The target was a bacterial mRNA interferase with the sequence: MELEQYSIVLVNLDPTIGSEIKKTRPCVIVSPNEINKFLRTIVVAPMTTNLKNYPTRIKVKHNGKKGMIAIDQIRTIDKSRILKTFDQLSKSEIQKCKEIIKETFVD

The starting design was a 75-residue minibinder: MSLEEFEAILARLIKEIEGKLARNKDKEKKREASKMYNKLLFNTFMAMEKAQRDPNALGEFERIIRKLIALKAQI

The predicted pose of the binder on its target:
């Protein structure tokens, strides 16, 4: 399934179309697979190279590149904004995502 | 090279590489090339995110373009 929970996806966050790819960035799917299968929208957390350590951000390393998953900046997006699916997060990264999402949104 | 020039070149290379992958009949070569392409593409967009915040971070773009061109040639 191309849109699995905790997969990294390339998302066009701009309303621009065609050859303009200015605010496109990798994001992590955080919505559950059941919802991802049936809805036209999914929930993603953007990735950033800003390594400042906030309580709501999770360290990741993919393809030798360090980054952060910004749980504090989750967004609901239309699936048409997804340009590409990359690999899924590691098991340890997934576990940390679950912990931080619970701490941030489920008191 | 400006970020806008890089983005235009990248968009063209992405289209060309994905077209060549779709036409490749060698399933094993297609799989291996697709894995390398995905790694390069992820790294490219992480580098672009950094360049949006740091104007001095543009130096990797020519190296990225060369790697993508080399990959395209092997598909």
């Amino acid at each position: 399934m191309e849109l699995e929970q905790y997969s990294i996806v390339l998302v066009n966050l701009d309303p621009t179309i065609g050859s303009e790819i200015k605010k496109t960035r990798p994001c992590v799917i955080v919505s559950p697979n059941e919802i991802n299968k049936f809805l036209r929208t999914i929930v993603v957390a953007p990735m950033t190279t800003n390594l400042k350590n906030y309580p709501t951000r999770i360290k990741v390393k993919h393809n030798g590149k360090k980054g952060m998953i910004a749980i504090d900046q989750i967004r609901t997006i239309d699936k048409s904004r997804i340009l590409k699916t990359f690999d899924q997060l590691s098991k340890s990264e997934i576990q940390k995502c679950k912990e931080i999402i619970k701490e941030t949104f489920v008191d | 090279m400006s970020l806008e020039e890089f983005e235009a070149i990248l968009a063209r290379l992405i289209k060309e590489i994905e077209g060549k992958l779709a036409r490749n009949k060698d399933k094993e070569k297609k799989r291996e090339a697709s894995k390398m392409y995905n790694k390069l593409l992820f790294n490219t967009f992480m580098a672009m995110e950094k360049a949006q915040r740091d104007p001095n971070a543009l130096g990797e773009f020519e190296r990225i373009i060369r790697k993508l061109i080399a990959l395209k040639a092997q598909i």

The site lay mainly on the target's strands and was covered by binder helix 2. Binder F42 sat among target I8, P26, M47, H62, N63 and F86, while binder E49 and R53 hydrogen-bonded to a polar edge around target T49. All structures were predicted, and every outcome was computed from them rather than measured. Each design was made from, and compared with, the best binder so far, the incumbent.

## Design 1

Substituting N to H at position 43 and R to Q at position 53 lowered predicted affinity sharply. N43 had rested against target K65, and R53 had hydrogen-bonded to target T49. No reliable pose emerged to show which change mattered.

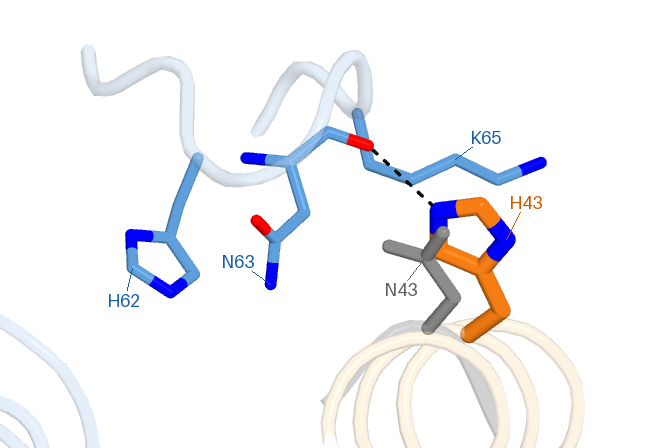
N to H at position 43 near target H62, N63 and K65, with the old side chain gray, the new orange and target residues blue. These views use one predicted model apiece and draw its polar contacts as dashes; a bond that most other predictions lack is treated as absent in the text.

## Design 2

Predicted affinity fell steeply with E to D at position 7 and E to M at position 49. E7, on helix 1, had touched target K22. The new pose was uncertain, but methionine cannot reproduce E49's side-chain hydrogen bonds to target T48 and T49, a plausible cost.

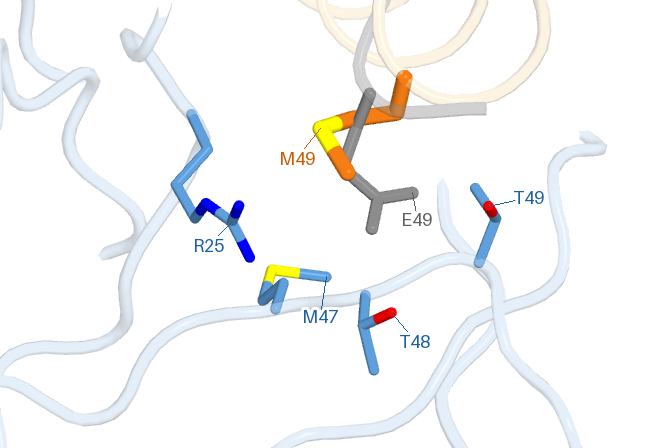
E to M at position 49, overlaid on the earlier pose beside target R25, T48 and T49.

## Design 3

With K to H at position 39, F to L at position 42 and Q to F at position 52, predicted affinity fell. H39 still met target N63, but the smaller L42 lost target I8, M47 and N63, and F52 gave up a hydrogen bond to the target's K22 backbone. Either loss could have contributed.

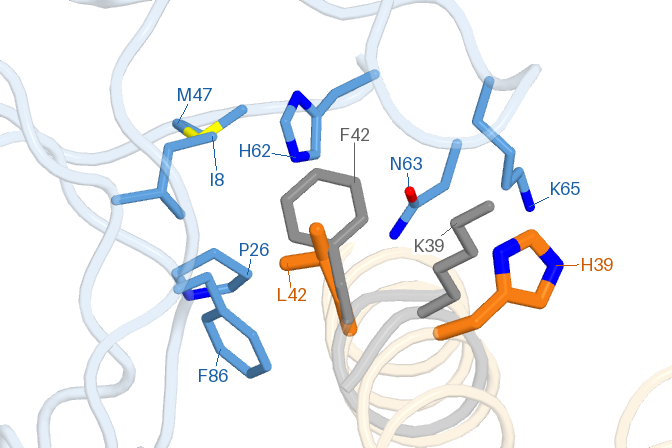
F to L at position 42 and K to H at position 39, with target I8, M47 and N63.

## Design 4

A large fall in predicted affinity followed E to D at position 7, F to L at position 45 and R to H at position 53. F45 had covered target L10, I21, T24 and P26. Leucine may have underfilled that patch, although no dependable pose supported this reading.

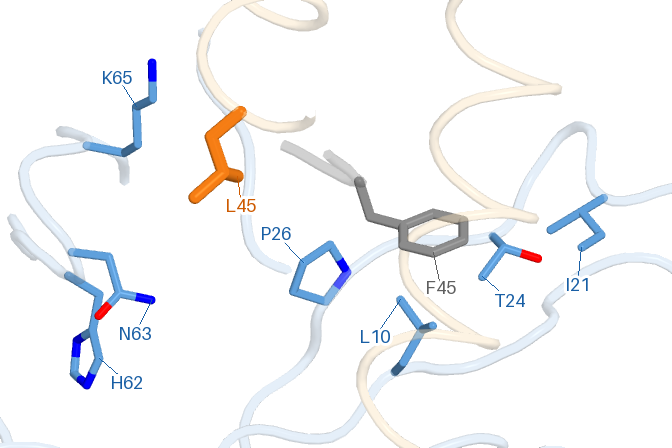
F to L at position 45, overlaid on the earlier pose near target L10, T24 and P26.

## Design 5

Substituting Y to W at position 37 and K to Y at position 39 raised predicted affinity, giving a new incumbent. Position 37 only grazed target K84 before and after. Y39 kept lysine's packing against target N63 and added a backbone hydrogen bond, perhaps outweighing weakened contacts elsewhere with target F86 and P26.

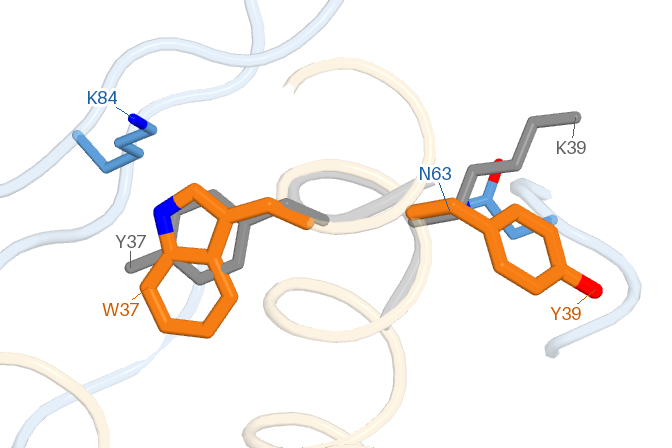
K to Y at position 39 and Y to W at position 37, with target N63 and K84.

## Design 6

Predicted affinity rose with N to D at position 38, I to E at position 64 and I to Q at position 69, and all were kept. Where N38 had only brushed the target, the negatively charged D38 formed a salt bridge with its K84. Binder N43 also gained a hydrogen bond to target N63. Positions 64 and 69, on helix 3, made no lasting target contact, though indirect effects remained possible.

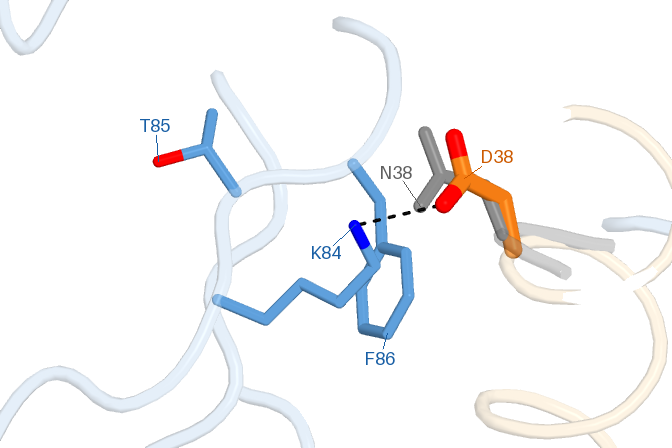
N to D at position 38, with target K84, T85 and F86.

## Design 7

Combining D to S at position 38 with F to N at position 42 greatly reduced predicted affinity. The binder could not be placed reliably, possibly because it lacked both the charge facing target K84 and its central aromatic ring.

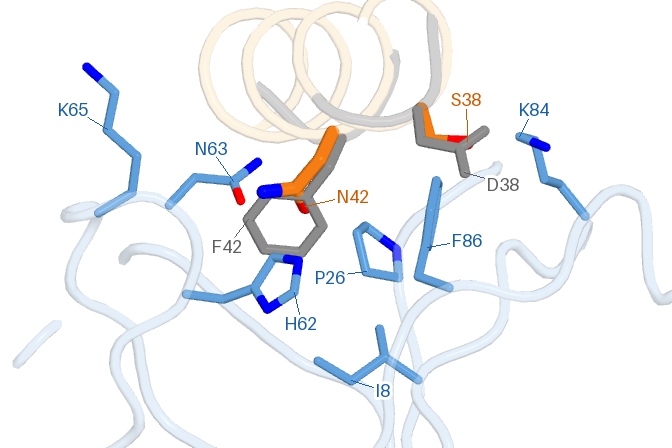
F to N at position 42 and D to S at position 38, on the earlier pose near target P26 and K84.

## Design 8

After D to I at position 38, F to Y at position 42 and N to E at position 43, predicted affinity plunged. Isoleucine could not keep the salt bridge to target K84, and glutamate may have disrupted N43's hydrogen bond to target N63, but the pose was unresolved.

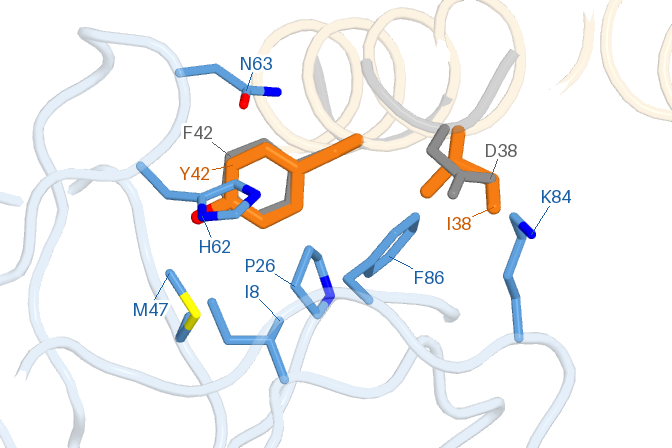
F to Y at position 42 and D to I at position 38, on the earlier pose near target H62 and K84.

## Design 9

Substituting D to E at position 38 and F to D at position 42 sent predicted affinity far lower. No trustworthy pose resulted. Since position 38 stayed acidic, the likelier cause was a carboxylate facing the largely nonpolar pocket that F42 had filled.

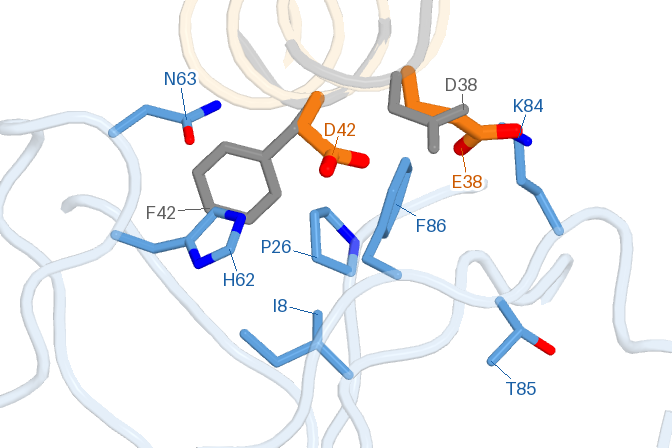
F to D at position 42 and D to E at position 38, on the earlier pose near target I8 and K84.

## Design 10

Predicted affinity dropped heavily with F to V at position 42, K to M at position 50 and Q to R at position 52. M50 still touched target T49, and R52 hydrogen-bonded to the target's K22 backbone. However, the short V42 lost target I8, M47 and N63, and binder E49 lost a salt bridge with target R25, probably outweighing any gains.

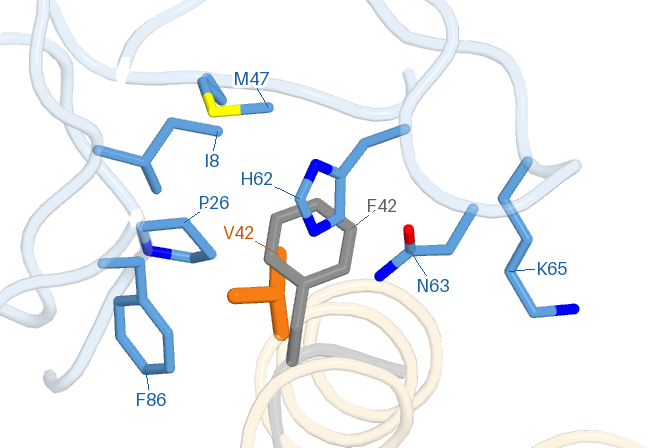
F to V at position 42, with target I8, P26 and M47.

## Design 11

Together, Y to L at position 39, N to D at position 43 and M to I at position 46 cut predicted affinity severely. Positions 39 and 43 both lost hydrogen bonds to target N63. The branched I46 kept target T49 but not P26 or M47, suggesting that methionine's reach was useful.

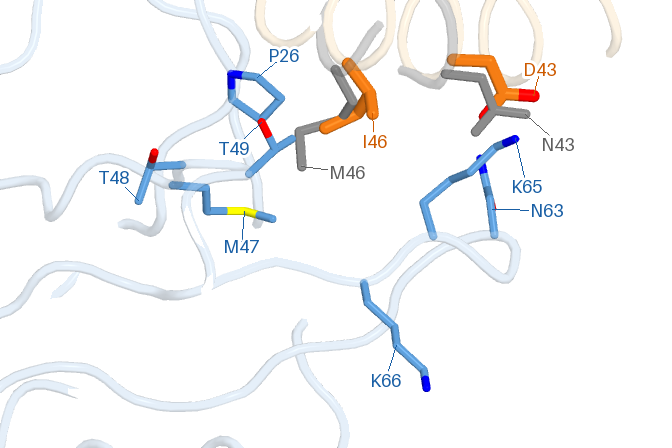
M to I at position 46 and N to D at position 43, with target P26, M47 and N63.

## Design 12

With D to M at position 38 and E to D at position 49, predicted affinity rose, and this design became the incumbent. M38 traded a salt bridge for packing against target K84 and F86, while binder E18 took over the pairing with that lysine. The shorter D49 lost target T48 but stayed bonded to target R25 and T49. Added nonpolar contact with charge pairing preserved may explain the gain, though neither substitution was tested alone.

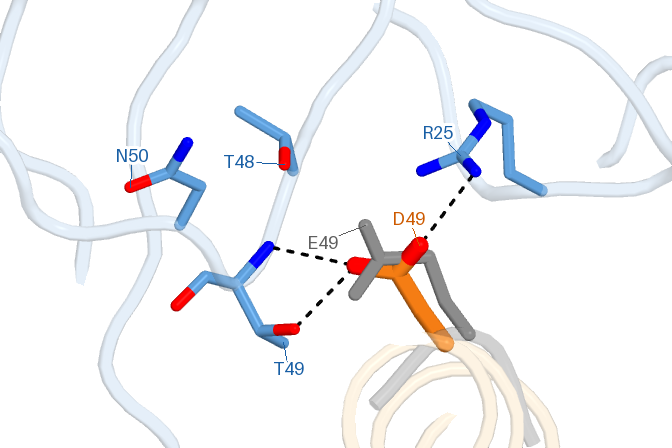
E to D at position 49, with target R25, T48 and T49.

## Design 13

A steep fall in predicted affinity accompanied M to V at position 38, L to A at position 41 and E to H at position 60. V38 kept methionine's partners. The damage more likely came from the small A41 losing target L10 and K84, or from H60 losing glutamate's salt bridge with target K65.

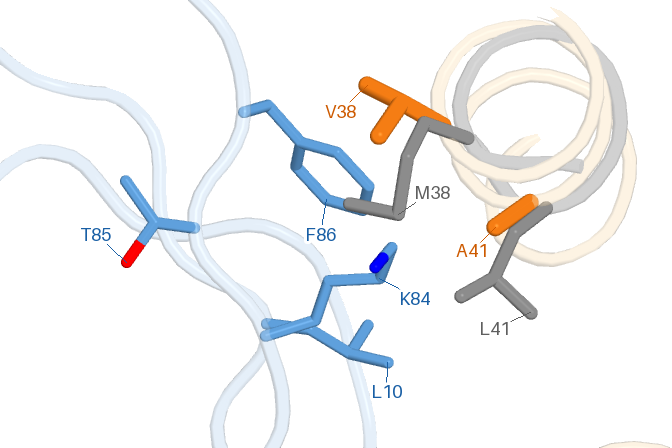
M to V at position 38 and L to A at position 41, with target L10, K84 and F86.

## Design 14

Substituting F to L at position 42, M to F at position 46 and R to N at position 53 lowered predicted affinity greatly. L42 lost target M47 and N63, F46 exchanged target P26 for K65, and N53 lacked arginine's hydrogen bonds to target T49. A ring at position 46 apparently could not offset these losses.

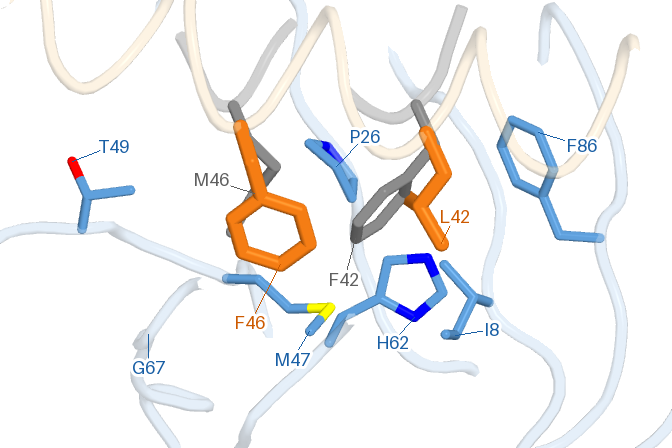
F to L at position 42 and M to F at position 46, with target P26, M47 and T49.

## Design 15

Predicted affinity fell sharply after F to I at position 42, N to D at position 43 and M to I at position 48. The pose was uncertain. M48 had only skimmed target T24, so disruption of F42's packing or N43's hydrogen bond seemed the likelier cause.

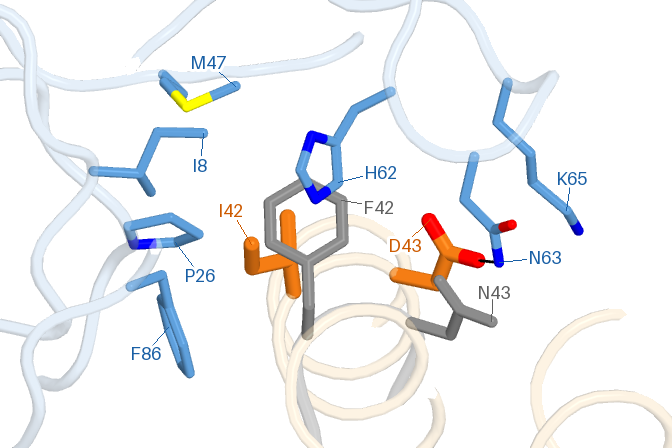
F to I at position 42 and N to D at position 43, with target H62, N63 and K65.

## Design 16

Substituting Y to N at position 39 and R to Y at position 53 left predicted affinity essentially level, and the incumbent stood. N39 preserved the backbone hydrogen bond to target N63. Y53 leaned on target N50 without bonding to target T49, suggesting that arginine's bonds were dispensable in this combination.

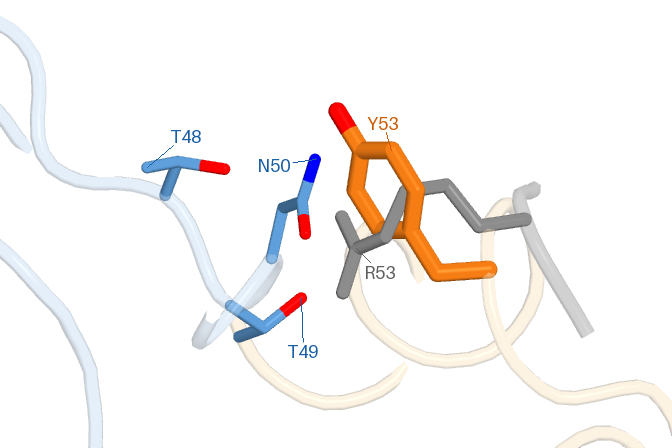
R to Y at position 53, with target T48, T49 and N50.

## Design 17

With Y to F at position 39 and F to Y at position 42, predicted affinity declined. Both residues kept their partners, and only binder M46 lost a contact, with target M47, so the contacts explained little. The added hydroxyl at position 42 may have been costly to bury.

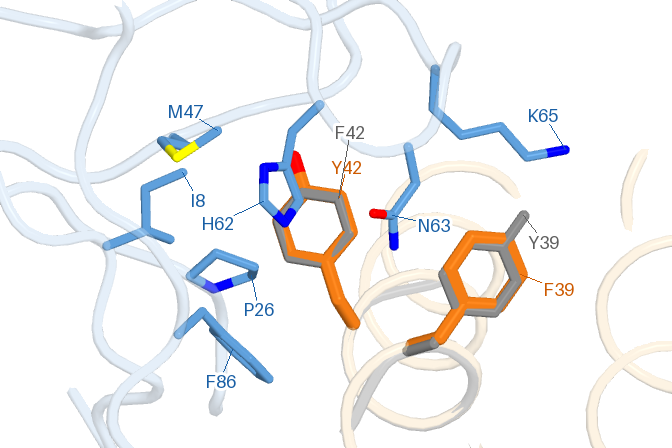
F to Y at position 42 and Y to F at position 39, with target M47, H62 and N63.

## Design 18

Combining E to L at position 7, F to V at position 42 and R to T at position 53 brought a large fall in predicted affinity. No credible pose remained. Leucine could not maintain E7's salt bridge with target K23, and the two shortened side chains probably lost reach into the pocket and toward target T49.

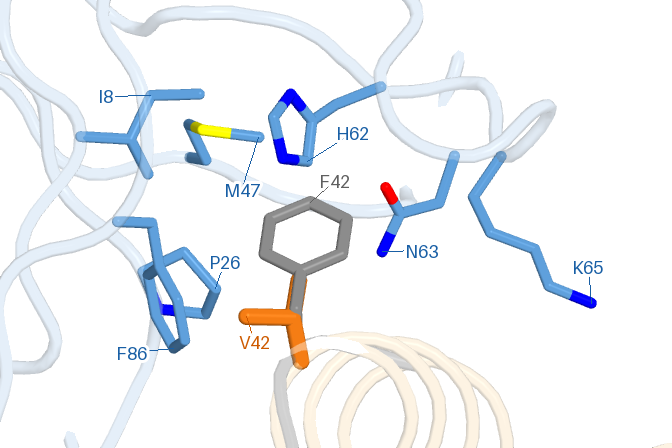
F to V at position 42, overlaid on the earlier pose among target I8, P26 and F86.

## What the predictions favored

Design 12, which also carried the substitutions of designs 5 and 6, was best overall, with predicted affinity far above the start: MSLEEFEAILARLIKEIEGKLARNKDKEKKREASKMWMYLLFNTFMAMDKAQRDPNALGEFEREIRKLQALKAQI

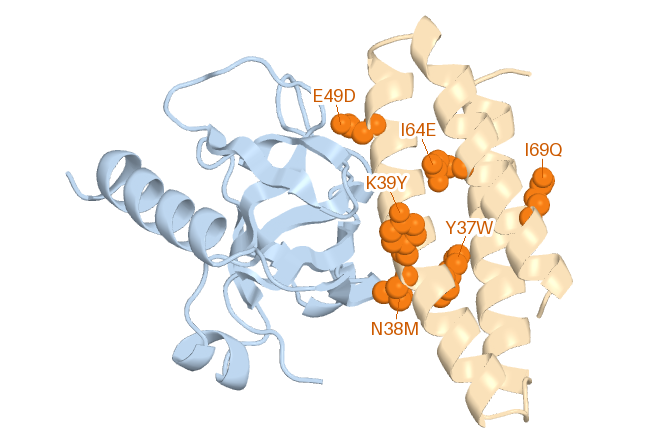
The final complex, with the target pale blue, the binder pale orange and side chains differing from the start as orange spheres.

The predictions favored a hydrophobic face on binder helix 2, centered on phenylalanine at position 42 and flanked by M38, L41, F45 and M46. Every design replacing F42 lost predicted affinity, although each also carried other substitutions.

Around this core, they favored an acid at binder position 49 for target R25 and T49, and asparagine at 43 for target N63. Binder E7, E18 and E60 paired with target K23, K84 and K65, respectively. Positions 39 and 53 allowed some latitude, accepting asparagine and tyrosine together. The changes to avoid, on these predictions, were smaller or more polar residues at position 42, shortened hydrophobic side chains beside it, and removal of the acids at positions 7, 49 and 60.